# A helical minibinder against phage minor tail protein U

A tryptophan on a strand of minor tail protein U, from Rhodobacterales, marked this binding site, flanked by hydrophobic side chains and acidic loops. An 82-residue minibinder lay across it with two helices. All structures and binding outcomes described here were computed, and none was measured.

Target sequence: MSNAVIAEAISRLTAALPGWRDATGAAHPTPEGKLPAFAVRVTYTDAERLSMDDPREMKEGQLEVELSCQTPANDERGLQDLAGQFTAAIFTPDDDLAGTAWQINRGSFEADHGKGESRLSTGALTFPIQVIE

Starting binder: SSLQAYERFMRRMFKFFKKLFEDASNLKELEREYRKFQKKLRRMFELMREPGGDEEQVQRMFERFEQMLEDLFQKERRRIEA

The two are predicted to dock like this:
Amino acid sequence: MSNAVIAEAISRLTAALPGWRDATGAAHPTPEGKLPAFAVRVTYTDAERLSMDDPREMKEGQLEVELSCQTPANDERGLQDLAGQFTAAIFTPDDDLAGTAWQINRGSFEADHGKGESRLSTGALTFPIQVIE
Amino acid sequence: SSLQAYERFMRRMFKFFKKLFEDASNLKELEREYRKFQKKLRRMFELMREPGGDEEQVQRMFERFEQMLEDLFQKERRRIEA
């Protein structure tokens, strides 16, 4: 089920942002020649059994979307616009990621603006999620 | 026990929905969130039902959350209509 959450998120981002490469699961940082790119992961902070007789777990955690792109230095507005586009792709009125999650809530965004000669900008969107699996 | 785990899980979800209700700017948005929460309460009730379990405690917890949801909905409806 965690793989299903990730797969659904990747599908939505790929459809909404066709110029962005999927770098989910990459062992290395995305090289500049392959930017812009995103990566999705899920981290659980709590897992509790549904009951003694049911092996399913009620899980709590976060869906994280990392974005990497080349931007002009100090382009905060542009990064916030990107965060909005990513958010709109992931957090829709149905709020369950097509049934792969129990609940997803509105996320938050943190950015690291482009620095030095590389002009690399990174950001992370974090969406609280609940999953039963 | 599992009832306590259910209660914690549902309280976390309630916290998320409370924010969505407070952010609603019109009745259509508010009613949409209300219906979504109701659906999830019913699904959780179905998951919690076990043969030989304490069905009365499960029912009381379900009714408690339904009342909390109804109270929140009416509060936010009054805010929007004011």
């Amino acid at each position: 089920m965690s793989n299903a959450v990730i797969a659904e998120a990747i599908s939505r981002l790929t459809a909404a942002l066709p110029g962005w490469r999927d770098a989910t699961g990459a062992a290395h940082p995305t090289p500049e020649g392959k930017l812009p790119a995103f990566a999705v992961r899920v981290t659980y902070t709590d897992a509790e059994r549904l009951s003694m007789d049911d092996p399913r777990e009620m899980k709590e955690g976060q869906l994280e979307v990392e974005l990497s792109c080349q931007t002009p230095a100090n382009d905060e507005r542009g990064l916030q616009d990107l965060a909005g586009q990513f958010t709109a792709a992931i957090f829709t009125p149905d709020d369950d990621l097509a049934g792969t999650a129990w609940q997803i809530n509105r996320g938050s965004f943190e950015a690291d603006h482009g620095k030095g000669e590389s002009r690399l900008s990174t950001g992370a969107l974090t969406f609280p999620i609940q999953v039963i699996e | 026990s599992s009832l306590q785990a259910y209660e914690r899980f549902m309280r976390r979800m309630f916290k998320f929905f409370k924010k969505l209700f407070e952010d609603a700017s019109n009745l259509k948005e508010l009613e949409r969130e209300y219906r979504k929460f109701q659906k999830k309460l019913r699904r959780m009730f179905e998951l919690m039902r076990e043969p030989g379990g304490d069905e009365e405690q499960v029912q009381r917890m379900f009714e408690r959350f339904e009342q909390m949801l109804e109270d929140l909905f009416q509060k936010e409806r009054r805010r929007i209509e004011a």

The tryptophan, target Trp102, met binder Phe9 and Met13 from helix 1 and Lys40, Arg43, Met44 and Leu47 from helix 2. Each design made swaps in the baseline, the best binder so far, and was compared with it.

## Design 1: Phe16Leu/Leu20Phe/Lys36His/Glu50His

In helix 1, Phe16 rested against target Gln103, Asn105, Pro128 and Gln130, while Leu20 grazed target Phe91, Asn105 and Arg106. In helix 2, Lys36 bonded to the target's Pro93 backbone and Asp95, and Glu50 had no regular partner.

The modelled interface deteriorated sharply, and the swaps were dropped. The binder could not be placed reliably. Losing the Phe16 ring or the Lys36 charge were plausible causes, as was extra bulk at position 20.

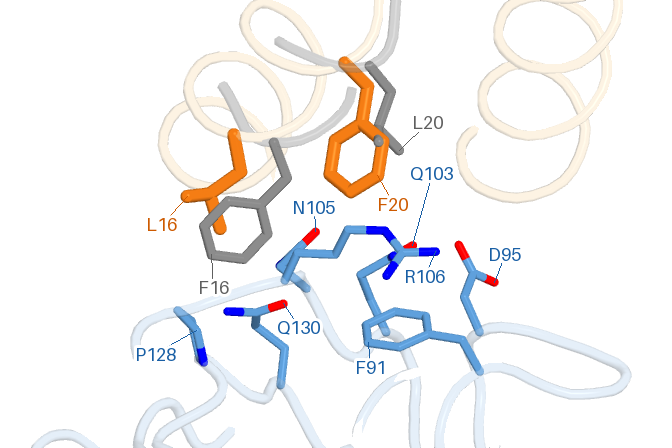
Phe16Leu and Leu20Phe near target Gln103, Asn105 and Pro128, with old side chains gray, new ones orange and target residues blue. Each close-up shows one of several predicted models, with close polar atoms joined by dashes; the text counts only contacts that most of the models share.

## Design 2: Leu20Ala/Lys36Arg

These swaps shortened the lightly touching Leu20 and kept a positive charge where Lys36 paired with target Asp95.

The modelled interface improved, and this became the baseline. Ala20 just brushed target Asn105. Arg36 kept the hydrogen bond to the target's Pro93 backbone, lay against Asp94 and formed a salt bridge with Asp96. Arginine's broad, charged tip plausibly suited this acidic loop, though the paired swaps left the credit uncertain.

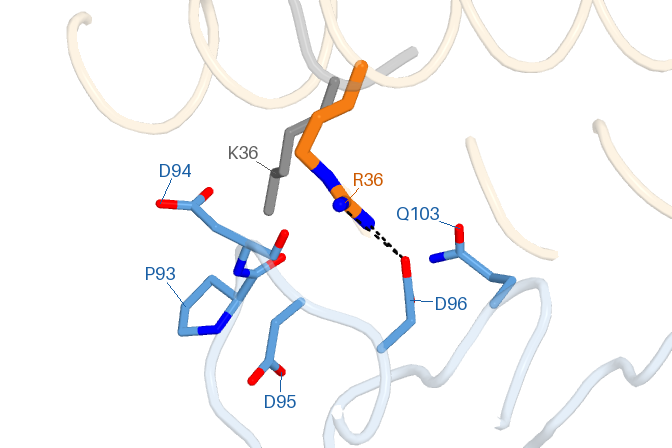
Lys36Arg beside target Pro93, Asp94, Asp95 and Asp96.

## Design 3: Ala20Leu

Ala20, in faint contact with target Asn105, went back to leucine while Arg36 stayed.

A large deterioration of the modelled interface followed, so alanine was retained. Leu20 pressed more closely against Asn105, perhaps crowding a polar edge of the site. This reversal isolated position 20 and suggested that the small residue had mattered in the previous gain.

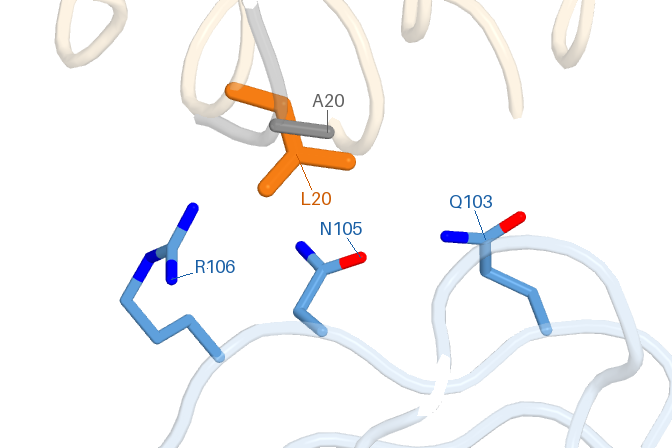
Ala20Leu near target Gln103, Asn105 and Arg106.

## Design 4: Phe9Leu/Glu33Trp/Lys40Met/Met48Trp

By now Phe9 touched only target Met58. In helix 2, Glu33 sat near the like-charged target Asp94, and Met48 had no steady contact. Lys40 lay along target Trp102 and bonded to its backbone, to Gln103 and to Asp96.

The modelled interface was essentially unchanged, and the baseline stood. Leu9 reached target Glu48, Leu50 and Met58; Trp33 covered the target's Phe91, Pro93, Asp94 and Gln103; and Trp48 met target Leu50 and Ser51. Met40 kept only the Trp102 packing, and Arg36 also lost target Asp96. Added packing may have offset the lost polar bonds.

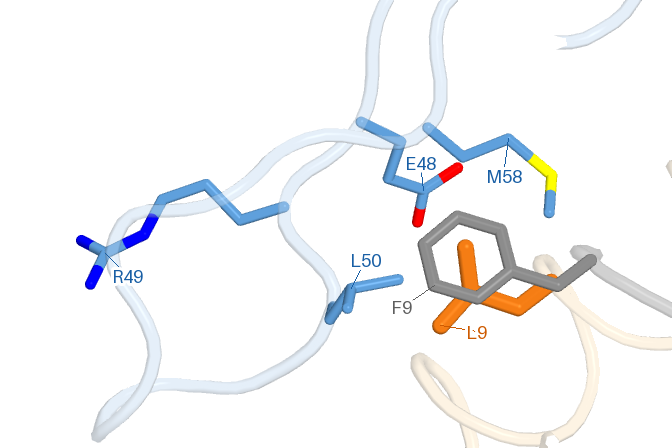
Phe9Leu near target Glu48, Leu50 and Met58.

## Design 5: Lys19Leu

Lys19, in helix 1, only skimmed target Asn105.

The swap made no appreciable difference to the modelled interface and was not kept. Leu19 was equally peripheral, which probably explained the tolerance. A new salt bridge between binder Asp23 and target Arg106 brought no evident benefit.

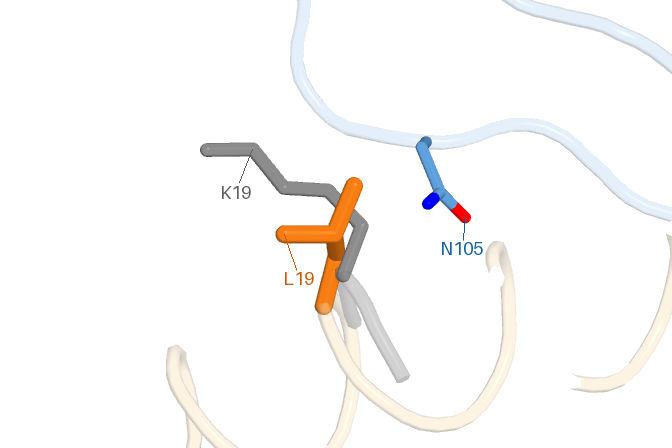
Lys19Leu beside target Asn105.

## Design 6: Phe17Tyr

This swap added a hydroxyl to Phe17, a helix 1 residue in slight contact with target Gln103.

The modelled interface deteriorated, so phenylalanine stayed. Tyr17 touched Gln103 just as lightly, leaving the contacts with no explanation to offer. The hydroxyl may have fitted poorly within the binder itself.

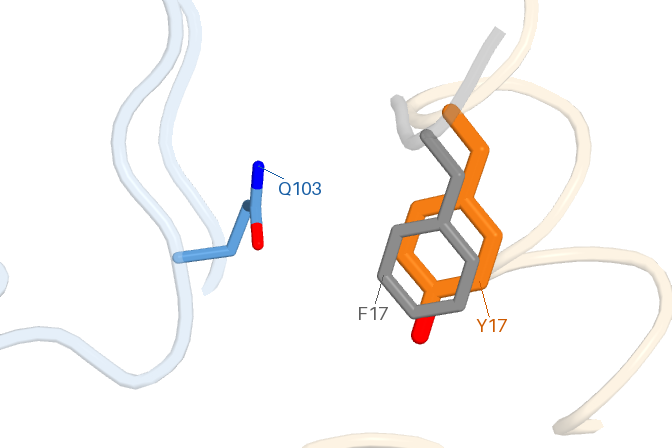
Phe17Tyr beside target Gln103.

## Design 7: Lys40Leu/Met44Phe

Both original residues leaned on target Trp102, and Lys40 also made its polar bonds to that residue's backbone, Asp96 and Gln103.

The pair was discarded after the modelled interface deteriorated severely. No dependable binding position emerged. Leucine could not supply lysine's bonds, and a rigid ring might have crowded the tryptophan. Since Met40 had been tolerated among other swaps, the lost charge was not necessarily the whole cause.

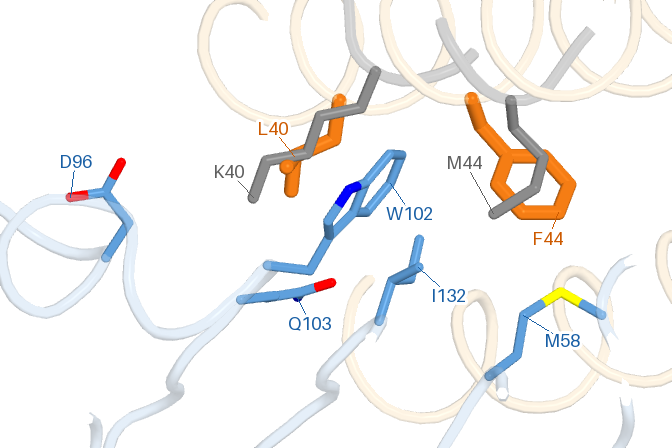
Lys40Leu and Met44Phe around target Asp96, Trp102 and Gln103.

## Design 8: Met13Glu

Met13 offered a flexible, nonpolar side chain to target Trp102.

With glutamate there, the modelled interface deteriorated greatly, and the swap was rejected. Glu13 touched and hydrogen-bonded to Trp102, but the binder shifted. Its Arg36 and Lys39 gained salt bridges to the acidic loop, while Phe16 lost target Glu60 and Gln103. The cost of burying a negative charge in a hydrophobic patch probably outweighed the new bonds.

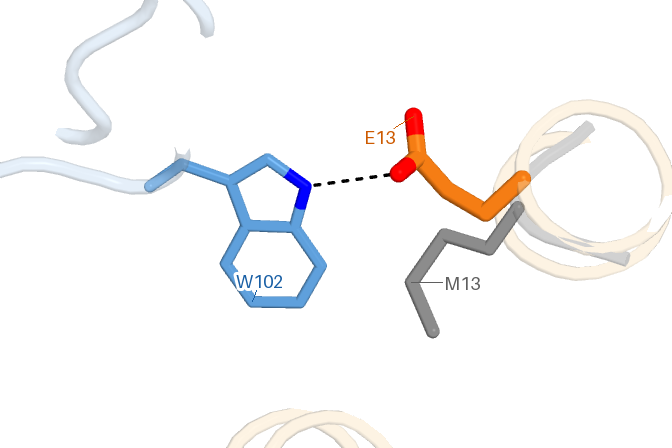
Met13Glu at target Trp102, with the old binder laid onto the new pose.

## Design 9: Phe9Gln

The Phe9 ring, which rested on target Met58, gave way to a slimmer, polar side chain.

This improved the modelled interface, and Gln9 entered the baseline. It contacted target Leu50 as well as Met58. Along helix 1, Arg8 settled against target Glu48, Lys15 paired with target Glu60, and Arg12 gained a backbone hydrogen bond with target Gln130 while losing its packing against Asp46. The same gains had accompanied Leu9, suggesting that removing the ring let the helix seat better.

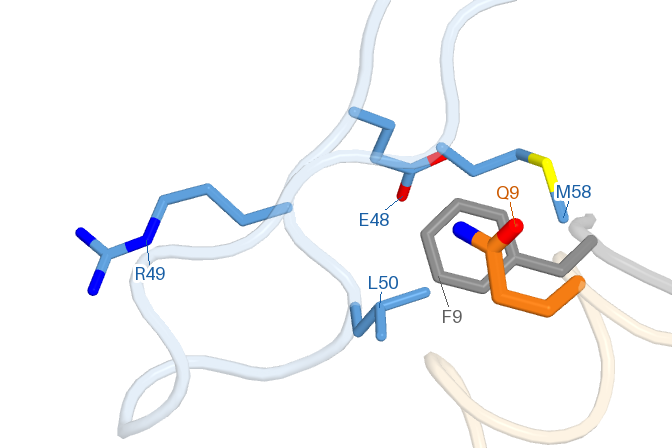
Phe9Gln near target Glu48, Leu50 and Met58.

## Design 10: Phe17Leu/Arg36Trp/Arg43Val/Leu47Phe

Phe17 grazed target Gln103, and Arg36 engaged target Asp94 and Asp96. Further along helix 2, Arg43 lay against target Trp102 and Leu47 against target Leu50.

The modelled interface deteriorated markedly, and none of the swaps survived. The binder moved, and no new residue held a steady contact. Salt bridges from Arg12 to target Glu60 and Lys40 to target Asp96 disappeared too. Removing two arginines facing an acidic target was a plausible cause, though no swap was isolated.

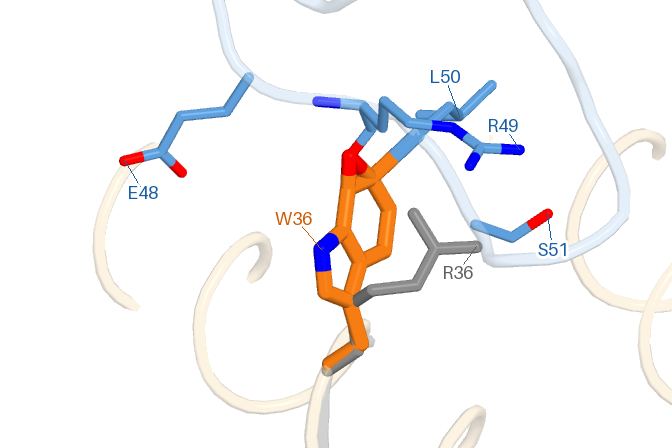
Arg36Trp with target Glu48, Arg49, Leu50 and Ser51, the old binder laid onto the new pose.

## Design 11: Asp23Glu/Glu50Lys

Binder Asp23 brushed target Arg106, and binder Glu50 sat near the like charge of target Asp53.

The modelled interface stayed about level, so the baseline remained. Glu23 still made only glancing contact, while Lys50 formed a salt bridge with Asp53. Charge pairs at an exposed rim compete with water, which may be why this one added little.

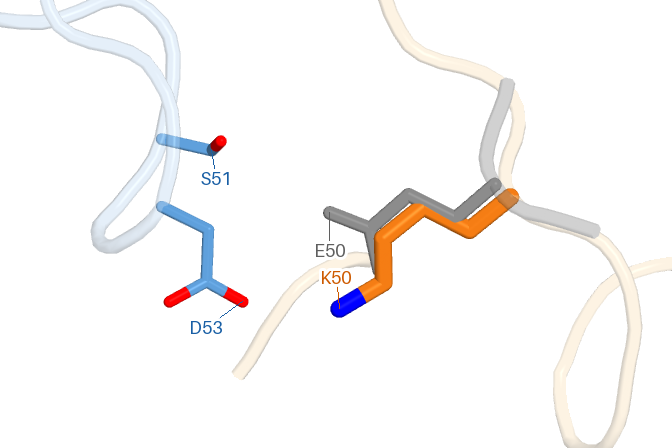
Glu50Lys near target Ser51 and Asp53.

## Design 12: Gln9Val/Arg12Lys

Gln9 touched target Leu50 and Met58. Arg12 formed salt bridges with target Asp46, Glu48 and Glu60, plus the backbone hydrogen bond with Gln130.

No real change in the modelled interface resulted, and the pair was set aside. Val9 added target Glu48 to its contacts. Lys12 kept the Asp46 and Gln130 bonds but lost the other bridges. New packing by Met13 against target Met58, and by Phe17 and Phe37 against target Gln103, may have compensated.

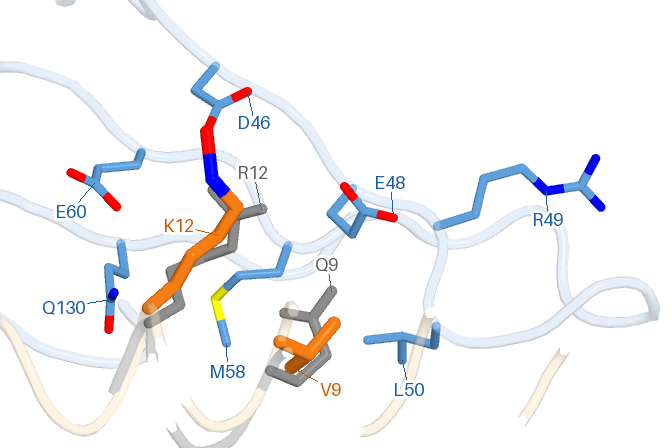
Arg12Lys and Gln9Val near target Asp46, Glu48, Leu50, Met58 and Glu60.

## Design 13: Gln9Val

Here Gln9, against target Leu50 and Met58, was replaced on its own.

The modelled interface held steady, and glutamine stayed. Val9 met target Glu48 and Leu50, while Met13 picked up target Met58. With a polar and a nonpolar residue performing alike, modest size appeared more important here than polarity.

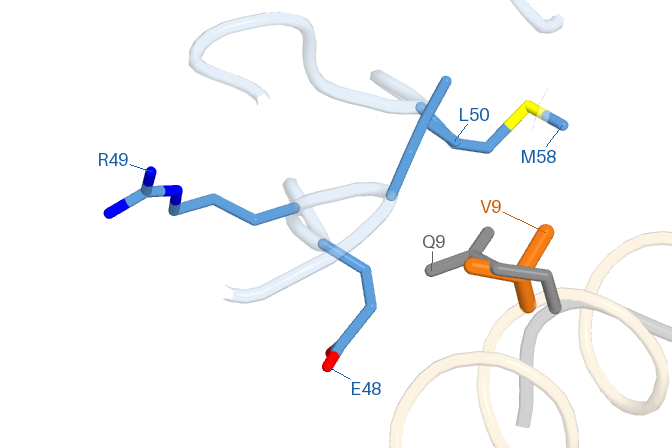
Gln9Val near target Glu48, Leu50 and Met58.

## Design 14: Tyr6His/Gln9Val/Glu33Leu/Pro51Tyr

In this baseline, binder Tyr6 and Pro51 lacked steady contacts, Gln9 lay against target Leu50 and Met58, and Glu33 skimmed target Phe91 and Pro93.

Together the swaps improved the modelled interface and became the baseline. His6 hydrogen-bonded to the target's Leu50 backbone and touched its Ser51, as did binder Ala5. Tyr51 spread over target Asp53, Asp54 and Pro55. Val9 kept glutamine's partners, and Leu33 had none. Because Val9 alone had been neutral, the new loop contacts of His6 and Tyr51 were likely contributors, though neither was tested singly.

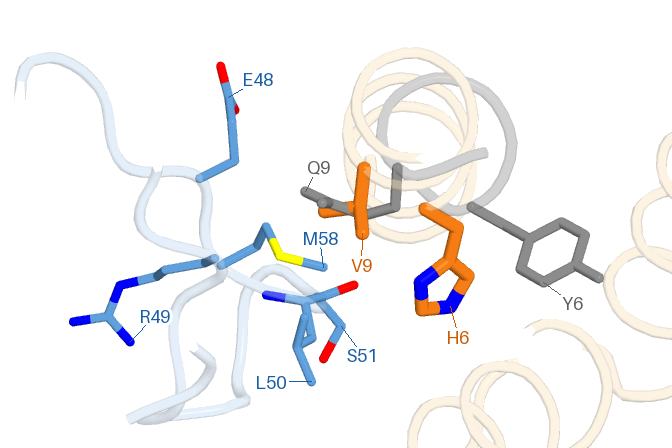
Gln9Val and Tyr6His near target Leu50, Ser51 and Met58.

## Design 15: Met13Phe/Asp23Ser/Arg32Leu/Tyr51Gln

Met13 contacted target Met58 and Trp102, and Asp23 grazed target Arg106. In helix 2, Arg32 paired with target Asp94, and Tyr51 covered the target's Asp53 to Pro55.

The modelled interface deteriorated steeply, leaving the baseline in place. Phe13 added target Gln130, Ser23 lost contact, and Leu32 merely brushed target Pro93. Gln51 touched and hydrogen-bonded to target Asp54 alone. Binder Leu47 gained target Trp102 but lost Leu50 and Arg56, and Val9 lost target Met58. Central crowding, the missing salt bridge and reduced loop coverage could each have contributed.

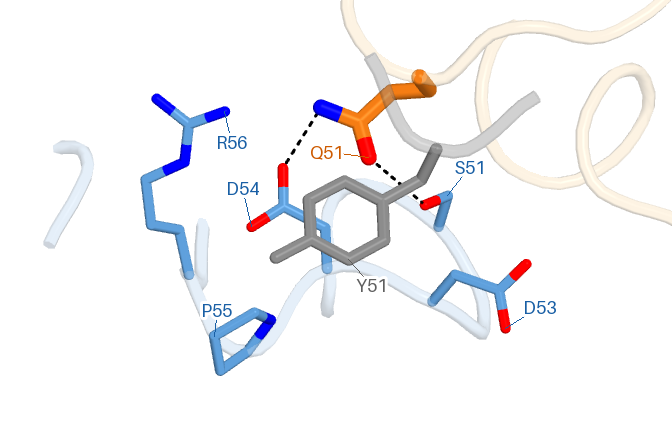
Tyr51Gln beside target Asp53, Asp54 and Pro55.

## Design 16: His6Phe/Glu50Tyr

His6 bonded to the target's Leu50 backbone and touched its Ser51, while binder Glu50 now paired with target Arg56.

These swaps were left behind because the modelled interface deteriorated. Phe6, unable to hydrogen-bond, only grazed target Leu50, and Tyr50 found no steady partner. Binder Ala5 and Leu47 also lost their contacts with that loop, suggesting that one or both polar bonds had helped hold it close.

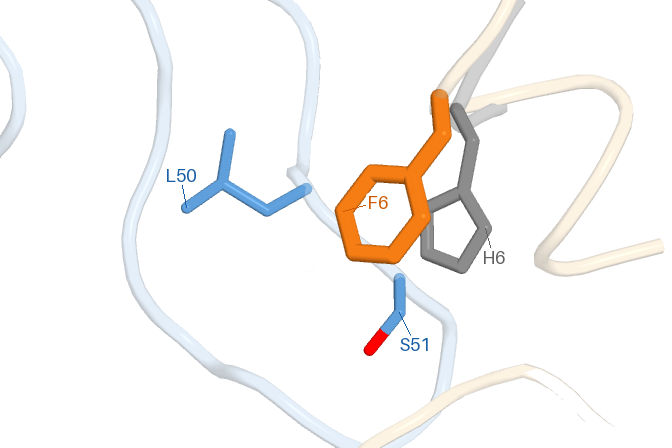
His6Phe near target Leu50 and Ser51.

## The best design

Design 14 was best overall, with a confidently predicted interface that improved greatly on the start. It carried Tyr6His/Phe9Val/Leu20Ala/Glu33Leu/Lys36Arg/Pro51Tyr.

Final binder: SSLQAHERVMRRMFKFFKKAFEDASNLKELERLYRRFQKKLRRMFELMREYGGDEEQVQRMFERFEQMLEDLFQKERRRIEA

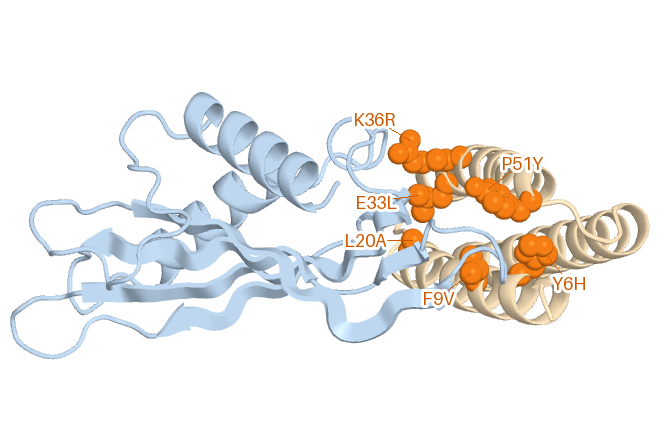
The final complex, with the target pale blue, the binder pale orange and side chains that differ from the start as orange spheres.

## What this target wants from a binder

At the centre, the predictions favored flexible side chains around target Trp102: binder Met13 and Met44, with the long stems of Lys40 and Arg43. Nearby, the ring of Phe16 covered the target's Gln103, Asn105 and Pro128 to Gln130, though it was never swapped alone.

The best models met the target's acids with positive charges. Binder Arg8, Arg12 and Lys15 faced target Asp46, Glu48 and Glu60, while Arg32, Arg36 and Lys40 faced the Asp94 to Asp96 loop. The target loop from Leu50 to Arg56 appeared to suit a hydrogen-bonding His6, an aliphatic Leu47 and a broad Tyr51.

Single swaps gave the clearest predicted preferences: glutamine or valine over phenylalanine at binder position 9, alanine over leucine at 20, and phenylalanine over tyrosine at 17. The predictions argued against an acid at position 13 and, less directly, against crowding target Trp102 with rings or stripping the binder's arginines. An extra salt bridge at the rim brought little predicted gain.